Side-chain changes at the interface between a nanobody and ribosomal protein bL17

The target was the bacterial large ribosomal subunit protein bL17: MRNRKLGRTADHRKALLRNMATSVIQYGQIETTEMKAKEVSAVVDSLVTLAKRGDLHARRQAAAYVRNIEVDENGTTALQKLFNEIGPEYADRTGGYTRVVKTRIRRGDAAPMAIVEFVK

The starting binder was this nanobody, numbered sequentially along its chain: QLQLVESGGGLVQAGGSLRLSCTASGSADSMGWFRQGPGKEREFVASIEVSDGDTYYADSVKGRFTISRDNAKNTLYLQMNSLKSEDTAVYYCAAYIYIGETYKLVHWGKGTRVTVSS

Backbone model:
Amino acid sequence: MRNRKLGRTADHRKALLRNMATSVIQYGQIETTEMKAKEVSAVVDSLVTLAKRGDLHARRQAAAYVRNIEVDENGTTALQKLFNEIGPEYADRTGGYTRVVKTRIRRGDAAPMAIVEFVK
Amino acid sequence: QLQLVESGGGLVQAGGSLRLSCTASGSADSMGWFRQGPGKEREFVASIEVSDGDTYYADSVKGRFTISRDNAKNTLYLQMNSLKSEDTAVYYCAAYIYIGETYKLVHWGKGTRVTVSS
Repeated sequence: MRNRKLGRTADHRKALLRNMATSVIQYGQIETTEMKAKEVSAVVDSLVTLAKRGDLHARRQAAAYVRNIEVDENGTTALQKLFNEIGPEYADRTGGYTRVVKTRIRRGDAAPMAIVEFVK
Repeated sequence: QLQLVESGGGLVQAGGSLRLSCTASGSADSMGWFRQGPGKEREFVASIEVSDGDTYYADSVKGRFTISRDNAKNTLYLQMNSLKSEDTAVYYCAAYIYIGETYKLVHWGKGTRVTVSS
């Protein structure tokens, strides 16, 4: 017997985290639940660590996660932005490249919300 | 590209009032105000849902500030009454684009400075 629902749920969660991490790279910040914001913060911090290394292996690891999208009018991809702009920007910082800022309580389910954003 | 232009900041005496405006170049699912005081992290002030007009306020401004929106002009307002020195900050307009039910893109204006003097 196949357990498709559970497999699709895991695929959807991974896809969501990839989309959120890519959006943080593209826009600098997003808002989501506090739990998800902390999870995305950890993922984006790991991606910045790879970008600071800058070698081919690090680029391939990041490419497996970051969506292949263009993020500006010049055709710069999210991966290119991560490695060519963001990585160098944080060359002198040793971790903690993003932060989670609480915003409000969402009505309905009372979920605590937060923005995940790059530091500075 | 969603653009936000704030106006209405200035110098005001404690106890006074000020109205901030923010005009958006495109559609958003909700809009709001954040502020950053000297030496502080940016903090939430107020937001409004575009679809139903539902509002949210930080505890520190409840009863003193009123958020509203003019749909026809695509303009967000923050009416600030009974201003205190603690309200001194750069006020940022924010616009949210909902990505399903899971997260939101956040766009910022450049900010408008409010200074409350004693």

All structures and effects on binding described here were computed, not measured.

The first mutant changed binder Lys104 to Tyr and was predicted to improve binding. The lysine had formed a salt bridge with target Glu31, but had also sat near the positive charge of target Arg104. Tyrosine kept the backbone-to-backbone hydrogen bond with Glu31 and packed against target Met113. Less repulsion and new packing probably outweighed the lost salt bridge. This mutant became the baseline, the design on which further mutations were made and against which they were judged.

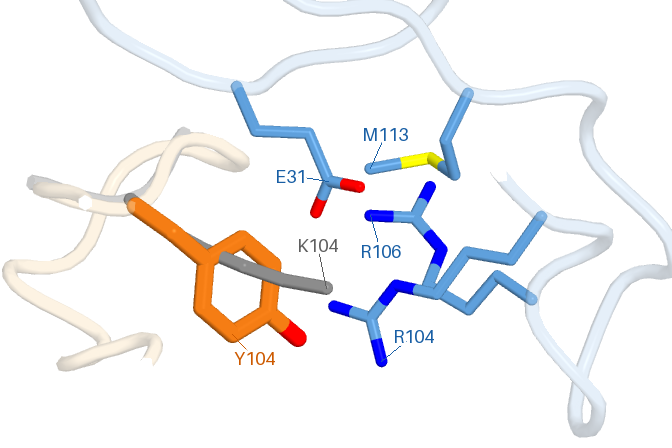
Binder Lys104 to Tyr, with the old side chain in gray, the new one in orange and target Glu31, Arg104, Arg106 and Met113 in blue. These views use one predicted model apiece and draw its polar contacts as dashes; the description keeps to bonds found in a majority of the models.

Binder Asp54 to Gly and Leu105 to Arg were together predicted to improve binding, and both were carried forward. Glycine gave up a salt bridge with target Arg107, as did binder Asp52, while binder Glu49 came to rest against that arginine. At position 105, arginine lay against target Tyr27 as leucine had. These contacts did not readily explain the gain.

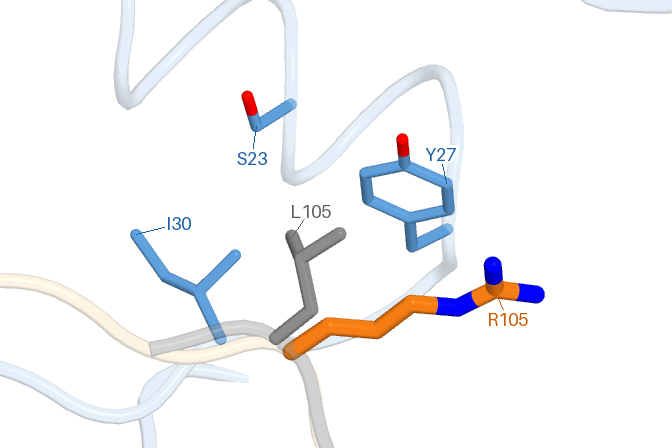
Binder Leu105 to Arg, with target Ser23, Tyr27 and Ile30.

Changing binder Tyr96 to Phe and Tyr104 to Phe was predicted to leave binding about the same, and the baseline stood. Phe96 still touched target Glu31 and also reached target Ile115, while Phe104 retained the backbone bond and the packing against target Met113. Neither hydroxyl appeared essential.

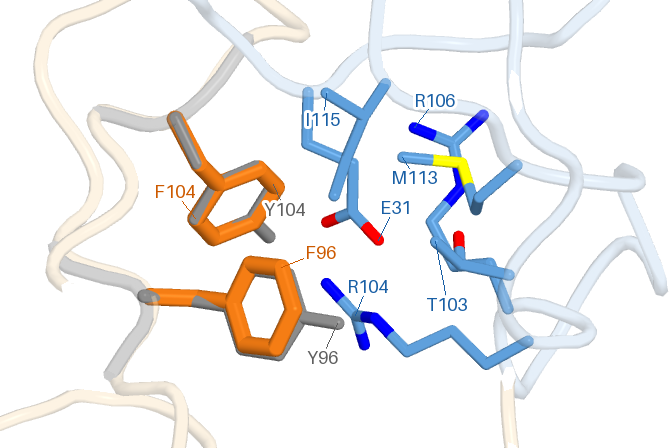
Binder Tyr96 to Phe and Tyr104 to Phe, with target Glu31, Met113 and Ile115.

The mutant combining binder Tyr103 to Phe with Tyr104 to Lys was predicted to impair binding severely and was discarded. Tyr103 had nestled among target Leu16, Met20, Ile30 and Thr32 and hydrogen-bonded to target Ser23. The mutations removed its hydroxyl and restored a positive charge next door, but the complex could not be modelled reliably, so the new contacts were unknown.

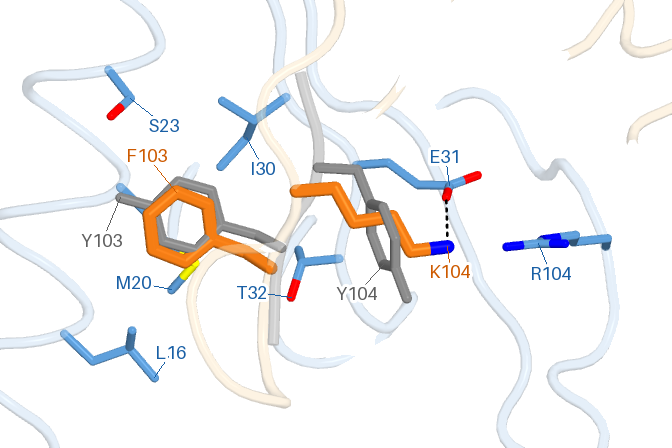
Binder Tyr103 to Phe and Tyr104 to Lys, with target Leu16, Met20, Ser23, Glu31 and Arg104.

Binder Ser30 to Trp, made with Ile99 to Gln, was predicted to impair binding greatly, and neither was kept. Tryptophan replaced a hydrogen bond to target Arg104 with packing, and glutamine lost the contact that isoleucine had made with target Tyr27. Either the bulk at position 30 or the polarity at position 99 could have been responsible.

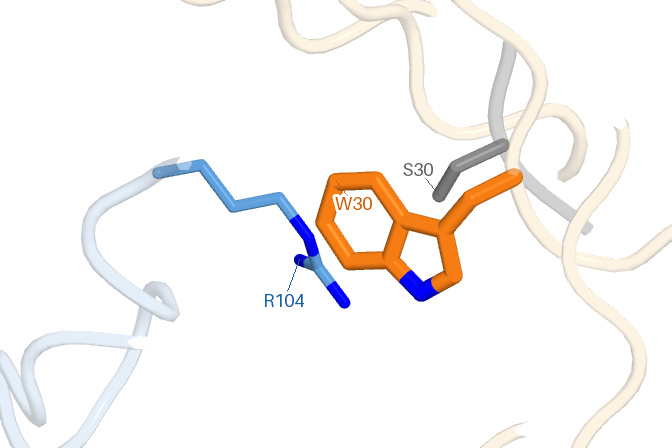
Binder Ser30 to Trp beside target Arg104.

For binder Gly54 to Ser, predicted binding was essentially unchanged, so glycine stayed. Both residues only grazed target Arg107. Binder Asp52 regained its salt bridge with that arginine, apparently to little advantage.

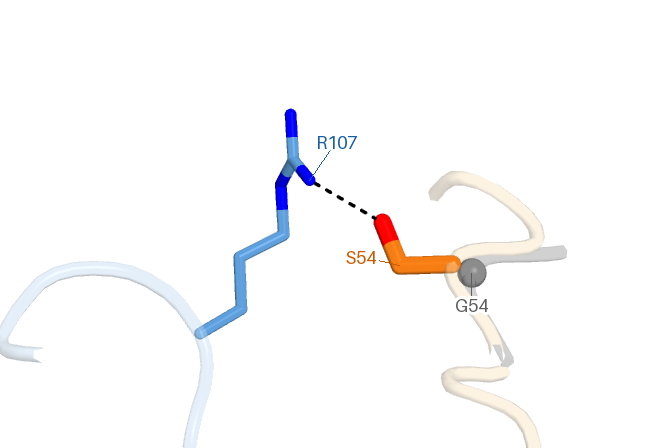
Binder Gly54 to Ser beside target Arg107.

Mutating binder Tyr96 to Asn and Tyr104 to His was predicted to impair binding sharply, and the baseline was retained. Both new side chains hydrogen-bonded to target Glu31, but the packing against target Met113 disappeared, as did some contacts elsewhere with target Arg104 and Arg107. Added polar bonds seemed a poor substitute for the larger rings, although the two mutations could not be judged separately.

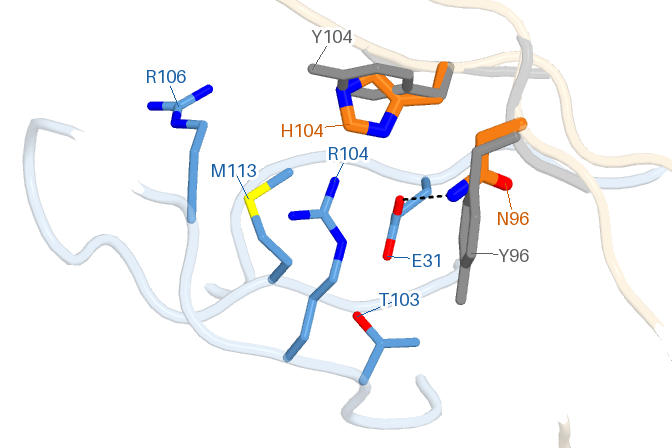
Binder Tyr96 to Asn and Tyr104 to His, with target Glu31, Arg104 and Met113.

On its own, binder Tyr104 to Lys was predicted to impair binding and was rejected. The backbone bond with target Glu31 survived, but lysine lost the contact with target Met113 and placed its charge near target Arg104. This supported the interpretation of the first mutant.

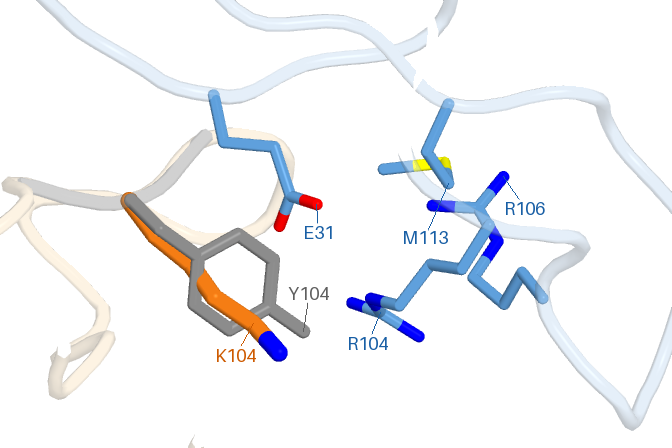
Binder Tyr104 to Lys, with target Glu31, Arg104, Arg106 and Met113.

Binder Ile99 to Leu and Tyr103 to Phe were jointly predicted to have little effect on binding and were not adopted. Leucine preserved the contact with target Tyr27. Phenylalanine occupied much the same nonpolar patch as tyrosine without bonding to target Ser23, suggesting that this bond was dispensable. The contacts left unexplained why Phe103 with Lys104 had fared worse than Lys104 alone.

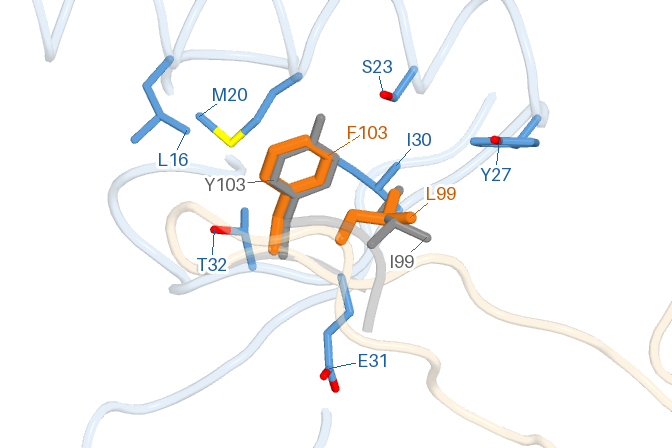
Binder Ile99 to Leu and Tyr103 to Phe, with target Leu16, Met20, Ser23, Tyr27 and Ile30.

The pairing of binder Glu101 to Tyr with Val106 to Gln was predicted to impair binding severely and was dropped. Glu101 had touched target Leu16, and Val106 had rested against target Gln29 and Ile115. No dependable arrangement of the mutant complex emerged. A longer, polar residue may have suited the valine's site poorly, or losing a negative charge may have mattered against so basic a target.

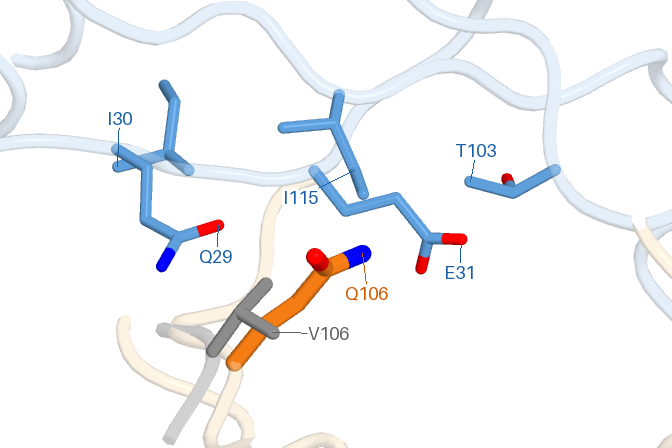
Binder Val106 to Gln, with target Gln29, Ile30, Glu31 and Ile115.

Binder Ser30 to Val, made with Thr102 to Asp, was predicted to improve binding, giving a new baseline. Valine packed against target Arg104 where serine had hydrogen-bonded. Aspartate kept the backbone hydrogen bond to target Thr32 and added salt bridges with target Lys36 and Arg106. Charge complementarity was a plausible source of the gain, though the valine may also have contributed.

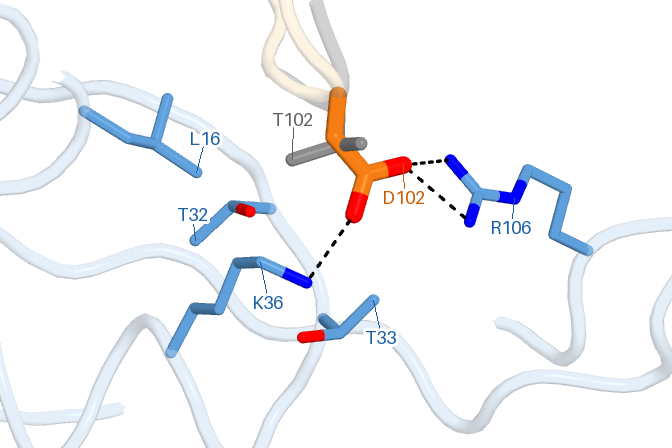
Binder Thr102 to Asp, with target Thr32, Thr33, Lys36 and Arg106.

Changing binder Tyr56 to Val was predicted to impair binding, so tyrosine remained. Its ring had covered target Arg104 and Ile105, whereas valine touched only target Arg107. Elsewhere, binder Phe34 lost contact with target Ile115. The short, branched side chain probably could not span the same surface.

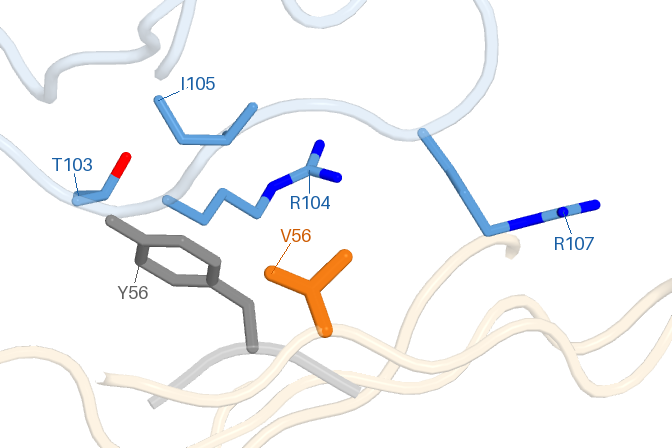
Binder Tyr56 to Val, with target Thr103, Arg104, Ile105 and Arg107.

The mutant carrying binder Tyr96 to Gly and Tyr103 to Val was predicted to improve binding and became the baseline. Glycine gave up both packing and a hydrogen bond with target Glu31, and valine retained only target Met20 and Ile30 among the tyrosine's partners. Binder Asp102 gained a contact with target Thr33. Removing bulk may have let the loop settle more comfortably, but the contacts alone did not account for the improvement.

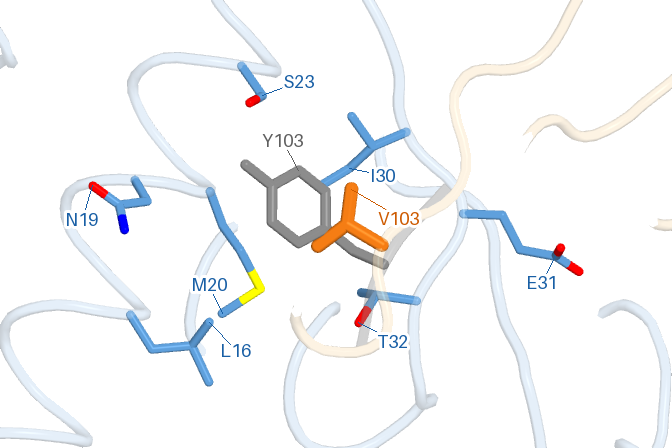
Binder Tyr103 to Val, with target Leu16, Met20, Ser23, Ile30 and Thr32.

Binder Asp52 to Ser was predicted to leave binding much as it was, and aspartate was retained. Serine lost the salt bridge with target Arg107 and scarcely reached that residue. The bridge had come and gone in earlier mutants without tracking their outcomes, and probably contributed little.

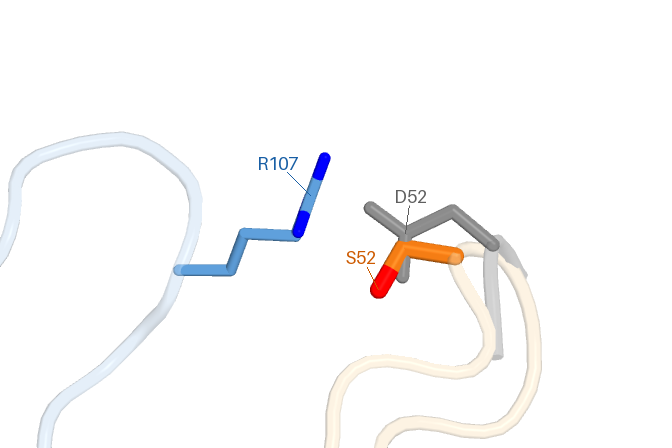
Binder Asp52 to Ser beside target Arg107.

Together, binder Val103 to Phe and Tyr104 to Ala were predicted to impair binding greatly and were set aside. Phenylalanine spread onto target Leu16, Ser23 and Thr32, while alanine kept the backbone bond but no longer packed against target Glu31 or Met113. Binder Asp102 also lost its salt bridge with target Arg106. The missing ring at position 104 was a likely cause, although renewed bulk at position 103 could not be excluded.

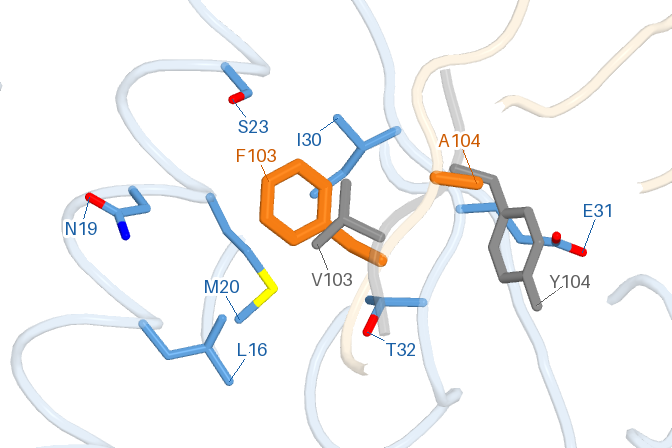
Binder Val103 to Phe and Tyr104 to Ala, with target Leu16, Met20, Ile30, Glu31 and Thr32.

Mutating binder Glu49 to Trp and Arg105 to Tyr was predicted to impair binding severely, and the baseline held. Glu49 had formed a salt bridge with target Arg104 and touched target Arg107, while Arg105 had leaned on target Tyr27. The mutant could not be placed on the target with confidence. Exchanging an acid for a bulky ring beside two arginines was one possible reason.

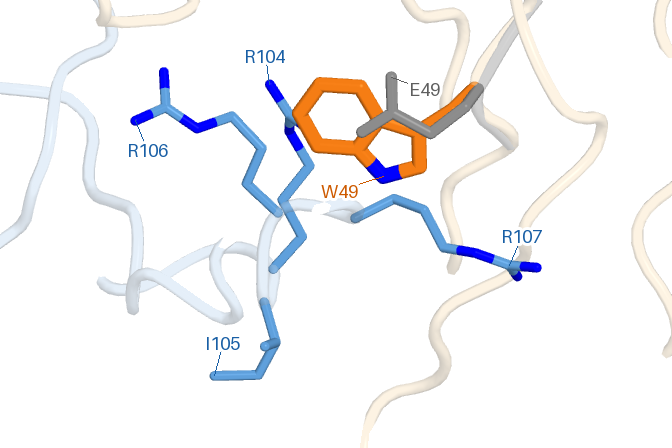
Binder Glu49 to Trp, overlaid on the baseline's pose, with target Arg104, Ile105, Arg106 and Arg107.

With binder Thr55 to Glu and Arg105 to Leu, predicted binding hardly moved, and neither mutation was kept. Position 55 made no lasting contact with the target in either form. Leucine met target Tyr27 as arginine had, suggesting that this contact relied on the hydrocarbon part of the side chain and needed no charge.

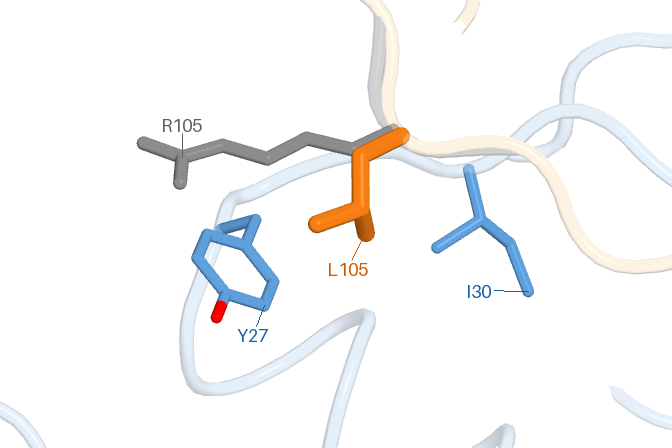
Binder Arg105 to Leu, with target Tyr27 and Ile30.

Binder Arg105 to Met combined with Val106 to His was predicted to impair binding sharply and was discarded. Arg105 had contacted target Tyr27 and Val106 had fitted against target Gln29, Glu31 and Ile115, but the mutant yielded no trustworthy structure for comparison. Because position 105 had accepted both leucine and arginine, suspicion fell mainly on the larger, more polar residue at position 106.

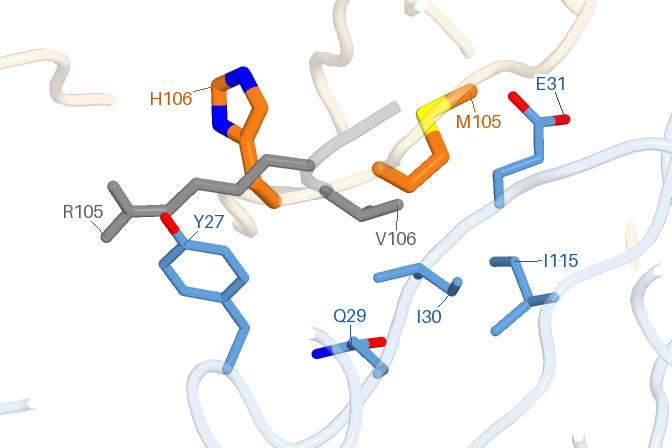
Binder Arg105 to Met and Val106 to His, overlaid on the baseline's pose, with target Tyr27, Gln29, Glu31 and Ile115.

Binder Tyr104 to Arg was predicted to impair binding, and tyrosine stayed. Arginine preserved the backbone bond but lost the packing against target Glu31 and Met113. Like lysine, it brought a positive charge close to target Arg104, where it was probably repelled.

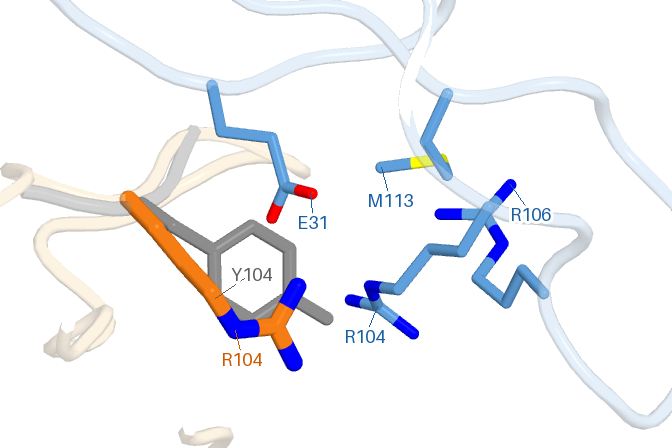
Binder Tyr104 to Arg, with target Glu31, Arg104, Arg106 and Met113.

The best design overall carried Ser30 to Val, Asp54 to Gly, Tyr96 to Gly, Thr102 to Asp, Tyr103 to Val, Lys104 to Tyr and Leu105 to Arg. Its interface was modelled with confidence, and it was predicted to bind far better than the starting nanobody.

Its sequence was: QLQLVESGGGLVQAGGSLRLSCTASGSADVMGWFRQGPGKEREFVASIEVSDGGTYYADSVKGRFTISRDNAKNTLYLQMNSLKSEDTAVYYCAAGIYIGEDVYRVHWGKGTRVTVSS

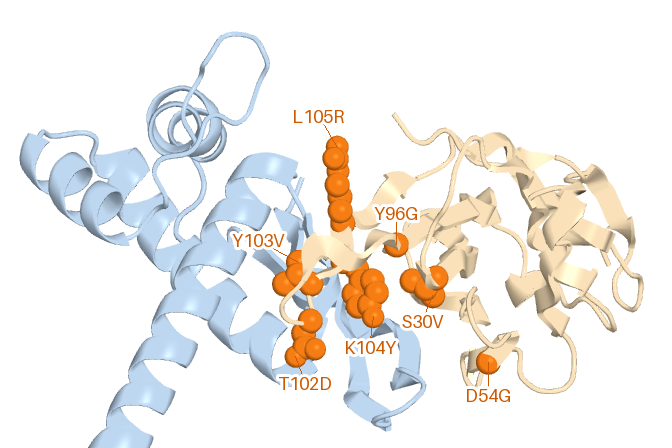
The whole final complex, with the target in pale blue, the binder in pale orange and the side chains that differ from the start as orange spheres.

Against bL17, the predictions favored an interface built on binder positions 102 to 106. Position 104 paired its backbone with target Glu31 and did best with an uncharged aromatic ring, tyrosine or phenylalanine, against target Met113. Around it, the favored design had an acid at 102 for target Lys36 and Arg106, a compact nonpolar residue at 103 for target Met20 and Ile30 (together with glycine at 96), leucine or arginine at 105 for target Tyr27, and valine at 106 for target Gln29 and Ile115. Beyond this loop, the ring of binder Tyr56 and the acid of binder Glu49 engaged target Arg104, while binder Phe34, Phe44 and Trp108 supplied packing that was never tested by mutation.

The predictions argued most directly against a positive charge at binder position 104 and against shrinking Tyr56 to valine. With less certainty, since the mutations came in pairs, they also disfavored alanine or histidine at 104, larger polar residues at 106, glutamine at 99 and tryptophan at 30 or 49. Salt bridges to target Arg107 and the hydrogen bond to target Ser23 appeared to add little to predicted binding.